Fitting a minibinder to the helical domain of a PI 3-kinase

How do you cover a patch of protein that is both greasy and charged? Our site, on the PIK helical domain of phosphatidylinositol 3-kinase 1 from Dictyostelium discoideum, mixes leucines, isoleucines and aromatic rings with several arginines. A binder has to shield the nonpolar side chains from water without stranding the polar groups beside them.

The target sequence is: QPPTNINSNEMREFFEQITALDPLSDLKQEKYNQLWTLRHYSILFPQVLPRLMLSVPWTQATAVDEAISLLDRWPKLKPYESLELLDAKHANRKVREFAVTCLEDLSEDELLDILLQLVQVLKYEPFHDSKLSRFLLRKAILNRNIGHSFFWYLKSDLHDSNLSERFGILLESYLYA

The starting minibinder, 91 residues long, is: SNYLKLMIAIMRSSGISEDDIQEVIKAYEKDIVDALEAFLRIIIRDNGLSRKEALKYIKKGARKLGPDVGFTDQDIQDFINSVFWVLLFLN

A model of the two together, with the target as the first chain:
Amino acid sequence: QPPTNINSNEMREFFEQITALDPLSDLKQEKYNQLWTLRHYSILFPQVLPRLMLSVPWTQATAVDEAISLLDRWPKLKPYESLELLDAKHANRKVREFAVTCLEDLSEDELLDILLQLVQVLKYEPFHDSKLSRFLLRKAILNRNIGHSFFWYLKSDLHDSNLSERFGILLESYLYA
Amino acid sequence: SNYLKLMIAIMRSSGISEDDIQEVIKAYEKDIVDALEAFLRIIIRDNGLSRKEALKYIKKGARKLGPDVGFTDQDIQDFINSVFWVLLFLN
């Protein structure tokens, strides 16, 4: 990885600028290109990971390998930063699985605070069986308060889910012995 | 309450082999979702059940055998809910 012609203050300012942006605003391609170029320094600013993952040239096998290597070394993100990685913009399975690992140690209250959003992003999983769905199942099974909220959030979100048909079939057997 | 005891009771009542029961026990030591998945796969396979039939079969087993392993009515309902969720998401 050759060094850039950018000094440490300019690099810090670049990453600070990226992290300060409104999460809803998109970056110009030049910023994504710069972010990928500086990828090996980005771990010093761990919260940039969602934008960094959008900068990856996912069609290139070597870049994919580098992105996965970065994920393997990345510190855990805060819950809302992890939730951003589970949005529709992030299709890569390893990226989404990293987001779930960041949530493993949440307390009951912390998980309840974001549970609705976690249920809402299930529709962006390409398969019903995912690390996210297994995480939610485990937490719901092990904690009645989480389980109660999980069931009601699933029911209320069912219209937007590819699970609606299966839910209907199972609900009949659930209600009637 | 200990879901493993109820799963074992249902599997023995269903004539499931001790080797398959040990598979569920080993999964339980790791992760409750893995255990429920293995339990459901084995019950479905050995009884030739659809997903809908599996939920009905396990509801009846849990209601019959749950008290024998110390489950309250609420514990039995929680177990049935957990089976419902696994069947909803997992194959």
């Amino acid at each position: 990885q050759p060094p850039t012609n950018i000094n440490s203050n300019e690099m810090r300012e670049f990453f600070e600028q990226i992290t300060a942006l409104d999460p809803l605003s998109d970056l110009k391609q030049e910023k994504y290109n710069q972010l990928w170029t500086l990828r090996h320094y980005s771990i010093l600013f761990p919260q940039v990971l969602p934008r960094l993952m959008l900068s990856v040239p996912w069609t290139q096998a070597t870049a994919v390998d580098e992105a996965i290597s970065l994920l393997d070394r990345w510190p855990k993100l805060k819950p809302y930063e992890s939730l951003e990685l589970l949005d529709a913009k992030h299709a890569n399975r390893k990226v989404r699985e990293f987001a779930v690992t960041c949530l493993e140690d949440l307390s009951e209250d912390e998980l309840l605070d974001i549970l609705l959003q976690l249920v809402q992003v299930l529709k962006y999983e390409p398969f019903h069986d995912s690390k996210l769905s297994r995480f939610l199942l485990r937490k719901a099974i092990l904690n009645r308060n989480i389980g109660h909220s999980f069931f009601w959030y699933l029911k209320s979100d069912l219209h937007d889910s590819n699970l609606s048909e299966r839910f209907g079939i199972l609900l009949e057997s659930y209600l009637y012995a | 309450s200990n879901y493993l005891k109820l799963m074992i009771a249902i599997m023995r009542s269903s004539g499931i082999s001790e080797d398959d029961i040990q598979e569920v026990i080993k999964a339980y030591e790791k992760d409750i979702v893995d255990a429920l998945e293995a339990f459901l796969r084995i019950i479905i396979r050995d009884n030739g059940l659809s997903r809908k039939e599996a939920l009905k079969y396990i509801k009846k087993g849990a209601r019959k055998l749950g008290p024998d392993v110390g489950f309250t009515d609420q514990d039995i309902q929680d177990f049935i809910n957990s089976v419902f969720w696994v069947l909803l998401f997992l194959n």

All structures and binding effects described here come from computer prediction, with no laboratory measurement behind them. A script picks the mutations, and each variant is built on and compared with the baseline, the best design so far. Below, residues numbered up to 91 belong to the binder, and higher numbers belong to the target.

Problem: N81, in the binder's helix 5, hydrogen-bonds to the target's Y174 and rests against it. Would you expect N81L to destabilise the complex?

Solution: No, the complex is predicted to be more stable, and N81L enters the baseline. Leucine gives up the hydrogen bond but stays against Y174. A nonpolar side chain probably suits this ring better, being cheaper to take out of water than an amide.

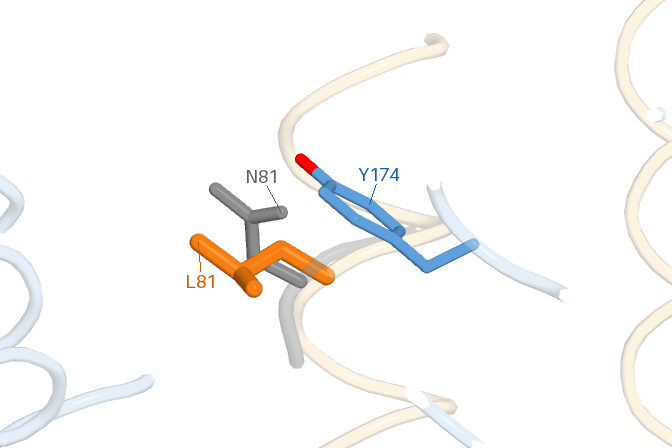
N81L beside the target's Y174, with the old side chain in gray, the new one in orange and the target in blue. In every panel, a dashed line is a polar contact in that particular model; the description keeps to bonds found in a majority of the models.

Problem: T72 sits in a loop with no lasting target contact. Does T72S strengthen the binder's hold?

Solution: No, predicted binding stays roughly where it was, and so does the baseline. The binder's D31 gains a salt bridge to R134, but serine itself stays clear of the target, which may be why losing a methyl group matters little.

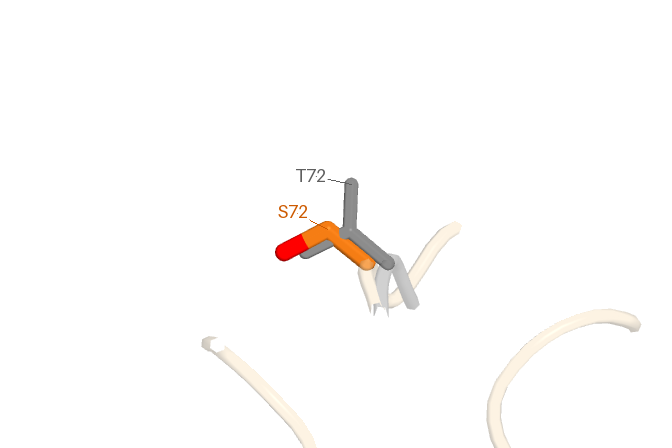
T72S, with no target residue near enough to draw.

Problem: N47, in helix 3, also lacks a steady partner on the target. How would you rate N47L: helps, hurts or neutral?

Solution: It hurts predicted binding and is dropped. Leucine makes no steady contact either, while I32 parts from the target's L142 and R51 from L170. The contacts do not explain how the effect travels.

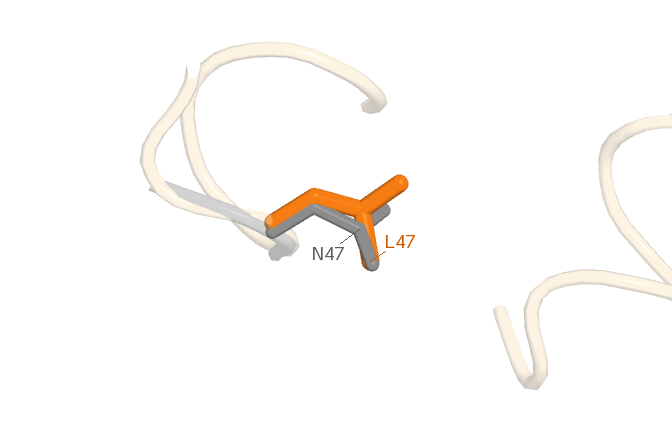
N47L, with no target residue in drawing range.

Problem: K59, in helix 4, hydrogen-bonds to the backbone of S173 and Y174, and both it and L81 lean on Y174. Could K59L/L81M cost the binder some grip?

Solution: No, the modelled grip stays as before, and the baseline stands. L59 loses the hydrogen bonds and only grazes A177, while M81 still meets Y174. Those bonds may be dispensable, though the mutations could also offset each other.

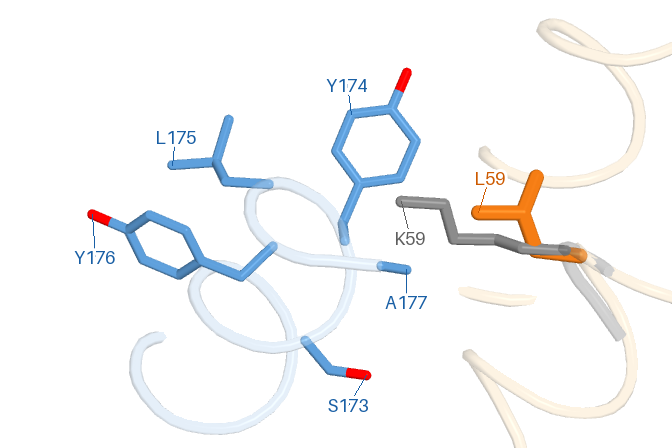
K59L beside target residues S173 to A177.

Problem: L36 in helix 3 grazes I141, R51 in helix 4 lies against R166 and L170, and the terminal N91 brushes D129. How would you characterise the effect of L36D/R51Q/N91R?

Solution: Very unfavourable: predicted binding suffers badly, and the variant is discarded. D36 still grazes I141, Q51 keeps only R166, and R91 has no steady partner. Elsewhere, F84 loses Y174 and L88 loses L170. A charge replacing L36 might disturb the binder's own packing, but this variant cannot isolate the cause.

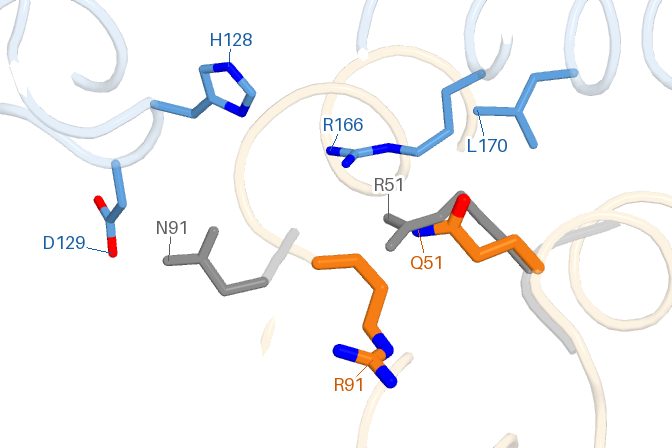
R51Q and N91R with the target's H128, D129, R166 and L170.

Problem: L55, in helix 4, nestles against L170, S173 and Y174. If we introduce L55Q, should we expect an improvement?

Solution: No, expect a decline, so leucine stays. The binder shifts on the target, and glutamine retains only L170. A polar amide is probably a poor cover for this largely nonpolar patch.

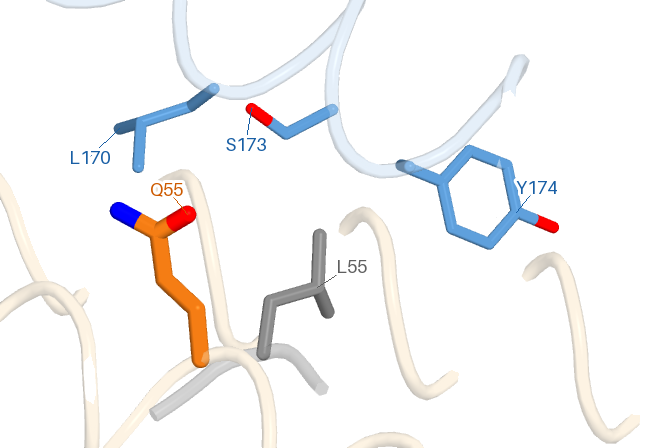
L55Q with the target's L170, S173 and Y174.

Problem: In helix 5, I76 has no steady target contact, while F84 sits among F167, L170, L171 and Y174. Would you expect I76V/F84I to destabilise the complex?

Solution: Yes, the complex is predicted to be less stable, and neither mutation is kept. V76 stays off the target, and I84 reaches only L170 and Y174. Isoleucine may be too short to fill the ring's space, although I76V could contribute.

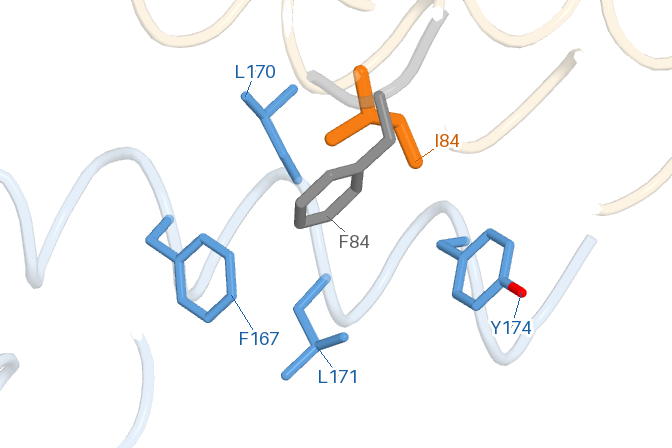
F84I among the target's F167, L170, L171 and Y174.

Problem: I44, in helix 3, makes no lasting target contact. R51 touches L170 and R166, bringing positive charges close together. Does I44M/R51Q strengthen the binder's hold?

Solution: Yes, predicted binding strengthens slightly, and both mutations join the baseline. M44 remains off the target, and Q51 rests against R166. Relief of charge repulsion is a plausible reason, but I44M may share the credit.

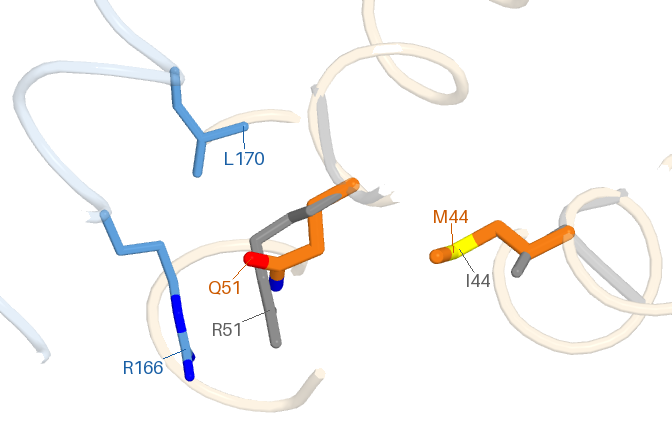
R51Q and I44M, shown with the target's R166 and L170.

Problem: L81 lies against Y174. Does L81F help, hurt or make no difference?

Solution: It is neutral in the prediction, so leucine stays. Phenylalanine keeps Y174 and also reaches F151. Once this position is nonpolar, extra bulk seems to add little.

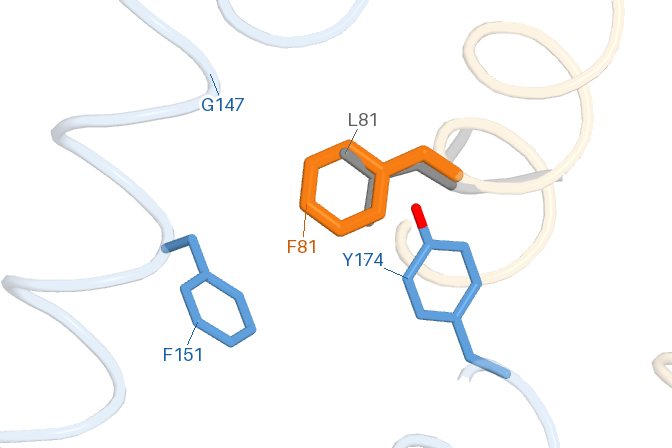
L81F with the target's G147, F151 and Y174.

Problem: Q77, in helix 5, only brushes Y174 in the baseline. Could Q77E loosen the binder's grip?

Solution: No, the computed grip is about the same, and the baseline holds. Glutamate brushes Y174 just as lightly, probably too far out for its charge to matter.

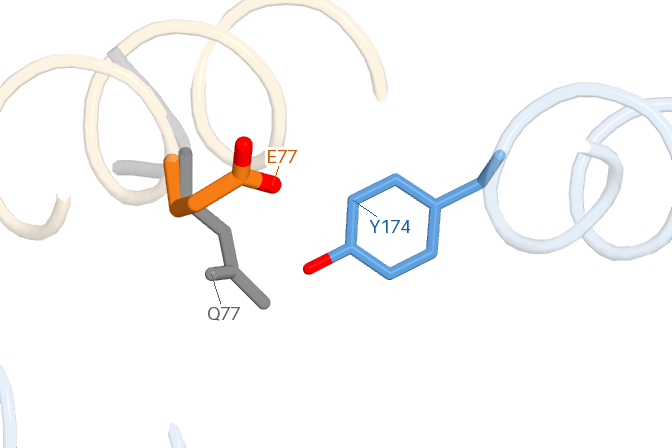
Q77E near the target's Y174.

Problem: Y28, in helix 2, has no steady target partner. Q51 leans on R166, and Q74, in helix 5, on R144. What effect does Y28D/Q51P/Q74E have on binding?

Solution: A neutral one: predicted binding is essentially unaltered, and the variant is set aside. D28 stays off the target, P51 grazes L170, and E74 and the neighbouring D75 form salt bridges with R144. Such bridges may gain little where water competes, or the other mutations may cancel the gain.

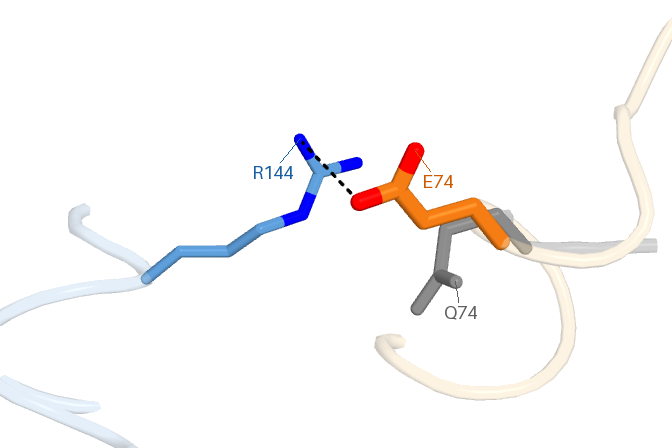
Q74E beside the target's R144.

Problem: L55 covers L170, S173 and Y174. In helix 5, L87 touches L170, while L88 meets R166, F167 and L170 and makes a backbone hydrogen bond to R166. Should we expect L55W/L87V/L88I to improve the binder?

Solution: No, expect a steep decline, so the leucines remain. W55 and V87 contact only Y174, and I88 meets F167, L170 and Y174 but loses R166. Valine and isoleucine branch near the backbone and suit helices less well than leucine, and tryptophan may crowd its neighbours. Any of these could be responsible.

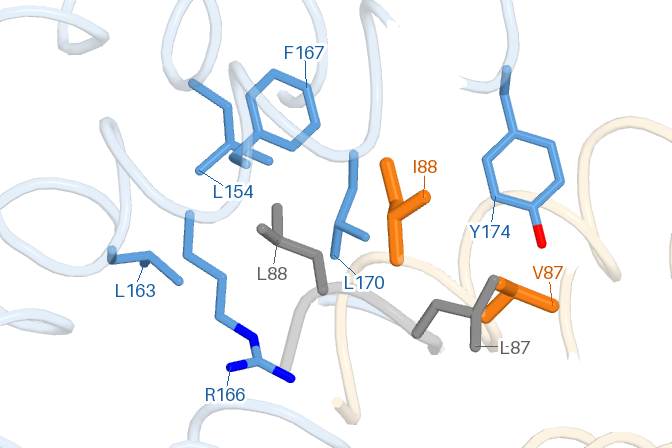
L88I and L87V with the target's L154, L163, R166, F167, L170 and Y174.

Problem: D34, in helix 3, forms a salt bridge with R134. Would you expect D34E to destabilise the complex?

Solution: No, predicted stability stays about the same, and aspartate is retained. The longer glutamate hardly reaches R134, while K52 and R63 gain hydrogen bonds to S173 and A177. The bridge appears either minor or easily compensated.

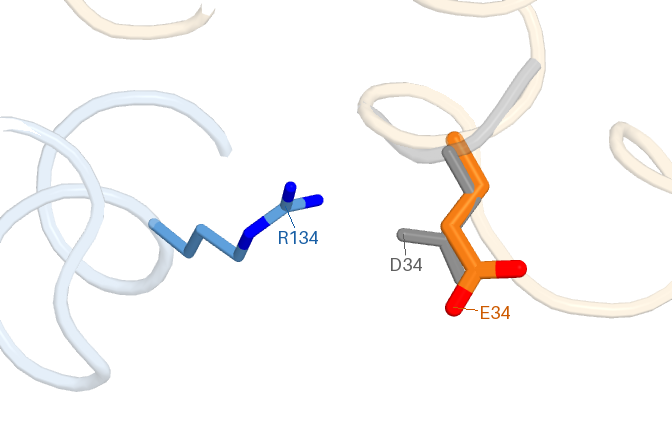
D34E near the target's R134.

Problem: In helix 3, I32 rests on I141, and E37 pairs with R134 while lying near the like-charged D129. Does I32W/E37W strengthen the binder's hold?

Solution: No, predicted binding gets far weaker, and both are dropped. W32 touches I141 and L142, and W37 lies against D129, R134 and L137, hydrogen-bonding to D129. However, the E37 salt bridge is gone, D78 loses its bridge to R144, and V33 leaves L137. The bulky rings may make their contacts at the expense of the wider fit.

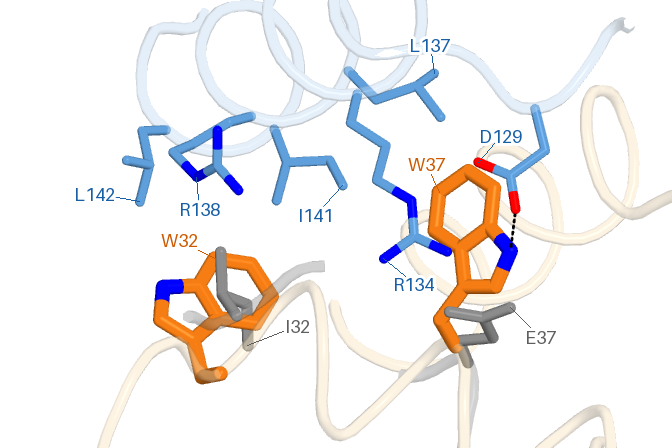
E37W and I32W with the target's D129, R134, L137, R138, I141 and L142.

Problem: Q51 and Q74 rest against R166 and R144, respectively. How would you rate Q51E/Q74E: helps, hurts or neutral?

Solution: Neutral, by prediction, so the baseline is unchanged. Each glutamate forms a salt bridge with its arginine, but K52 loses I169 and L55 loses L170. The new attraction may be offset by lost packing and the cost of pulling charges from water.

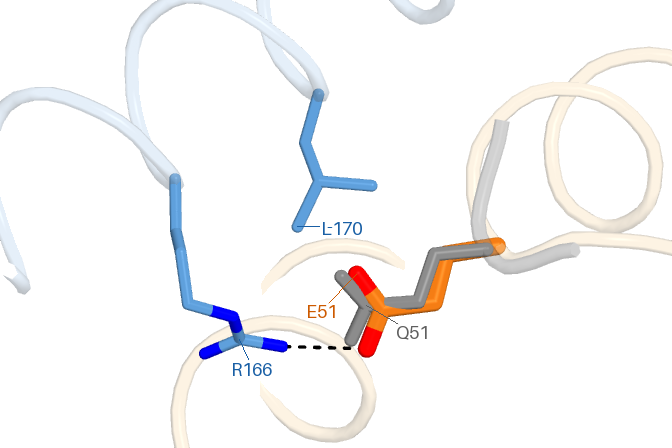
Q51E with the target's R166 and L170.

Problem: E37 pairs with R134, Q51 touches R166, and K59 hydrogen-bonds to the backbone of S173 and Y174. Could E37Y/Q51D/K59Y cost the binder some grip?

Solution: Yes, the modelled grip loosens, and none is kept. Y37 only skims R134, D51 forms a salt bridge with R166, and Y59 rests on A177. As with E37W, a ring replaces the charged partner of R134, which may be costly, though neither mutation is tested alone.

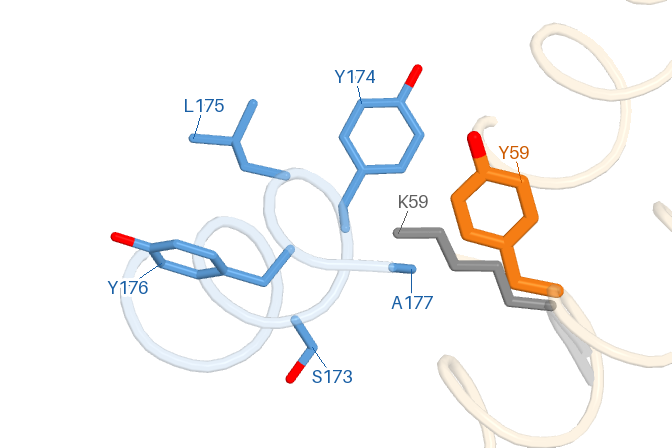
K59Y beside target residues S173 to A177.

Problem: L55 covers L170, S173 and Y174, K59 bonds to the nearby target backbone, and D78, in helix 5, forms a salt bridge with R144. How would you characterise the effect of L55Y/K59L/D78W?

Solution: Favourable: predicted binding improves, and all three enter the baseline. Y55 keeps leucine's partners, and L59 settles on A177. W78 trades the salt bridge for packing against R144 and G147 and a hydrogen bond to the I141 backbone, while D75 takes over pairing with R144. Covering more surface while keeping that arginine paired may explain the gain, but no single mutation can claim it.

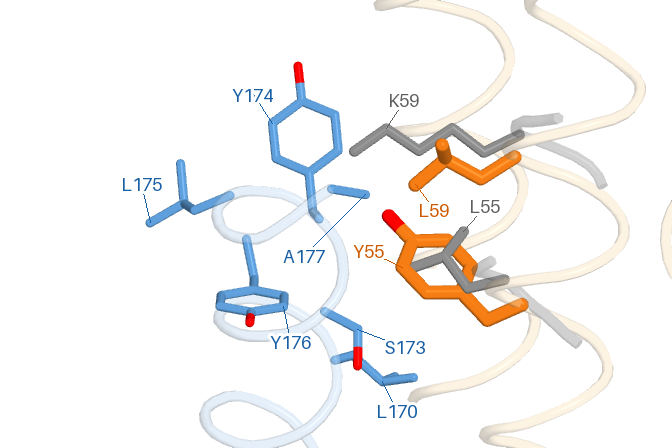
K59L and L55Y with the target's L170 and S173 to A177.

The best design overall carries I44M/R51Q/L55Y/K59L/D78W/N81L. It is predicted to bind far better than the start, with a confidently modelled interface.

Its sequence is: SNYLKLMIAIMRSSGISEDDIQEVIKAYEKDIVDALEAFLRIIMRDNGLSQKEAYKYILKGARKLGPDVGFTDQDIQWFILSVFWVLLFLN

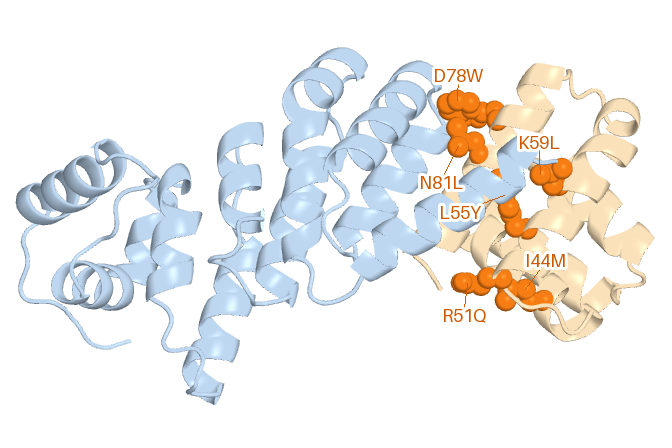
The final complex, with the target in pale blue, the binder in pale orange and side chains that differ from the start as orange spheres.

What does this target want? The predictions favour a hydrophobic face on helix 5, with F84, W85, L88 and F89 covering the target's L137, F150, F167, L170 and their neighbours. W85 and F89 are never mutated, so their importance is inferred from contacts. Position 81 prefers a nonpolar side chain, and leucine is enough. On helix 4, position 55 does well with leucine or tyrosine spanning L170, S173 and Y174, the tyrosine arriving together with L59 and W78. On helix 3, the favoured designs keep compact nonpolar residues at 32 and 33 and glutamate at 37, opposite R134.

Near R166, the predictions lean towards removing the positive charge at 51, but extra salt bridges from 51 and 74 bring no clear gain. They disfavour glutamine at 55 and leucine at 47. With less certainty, because these come in combinations, they also argue against a charge at 36, large rings at 32 and 37, tryptophan at 55, and side chains that branch near the backbone at 84, 87 and 88.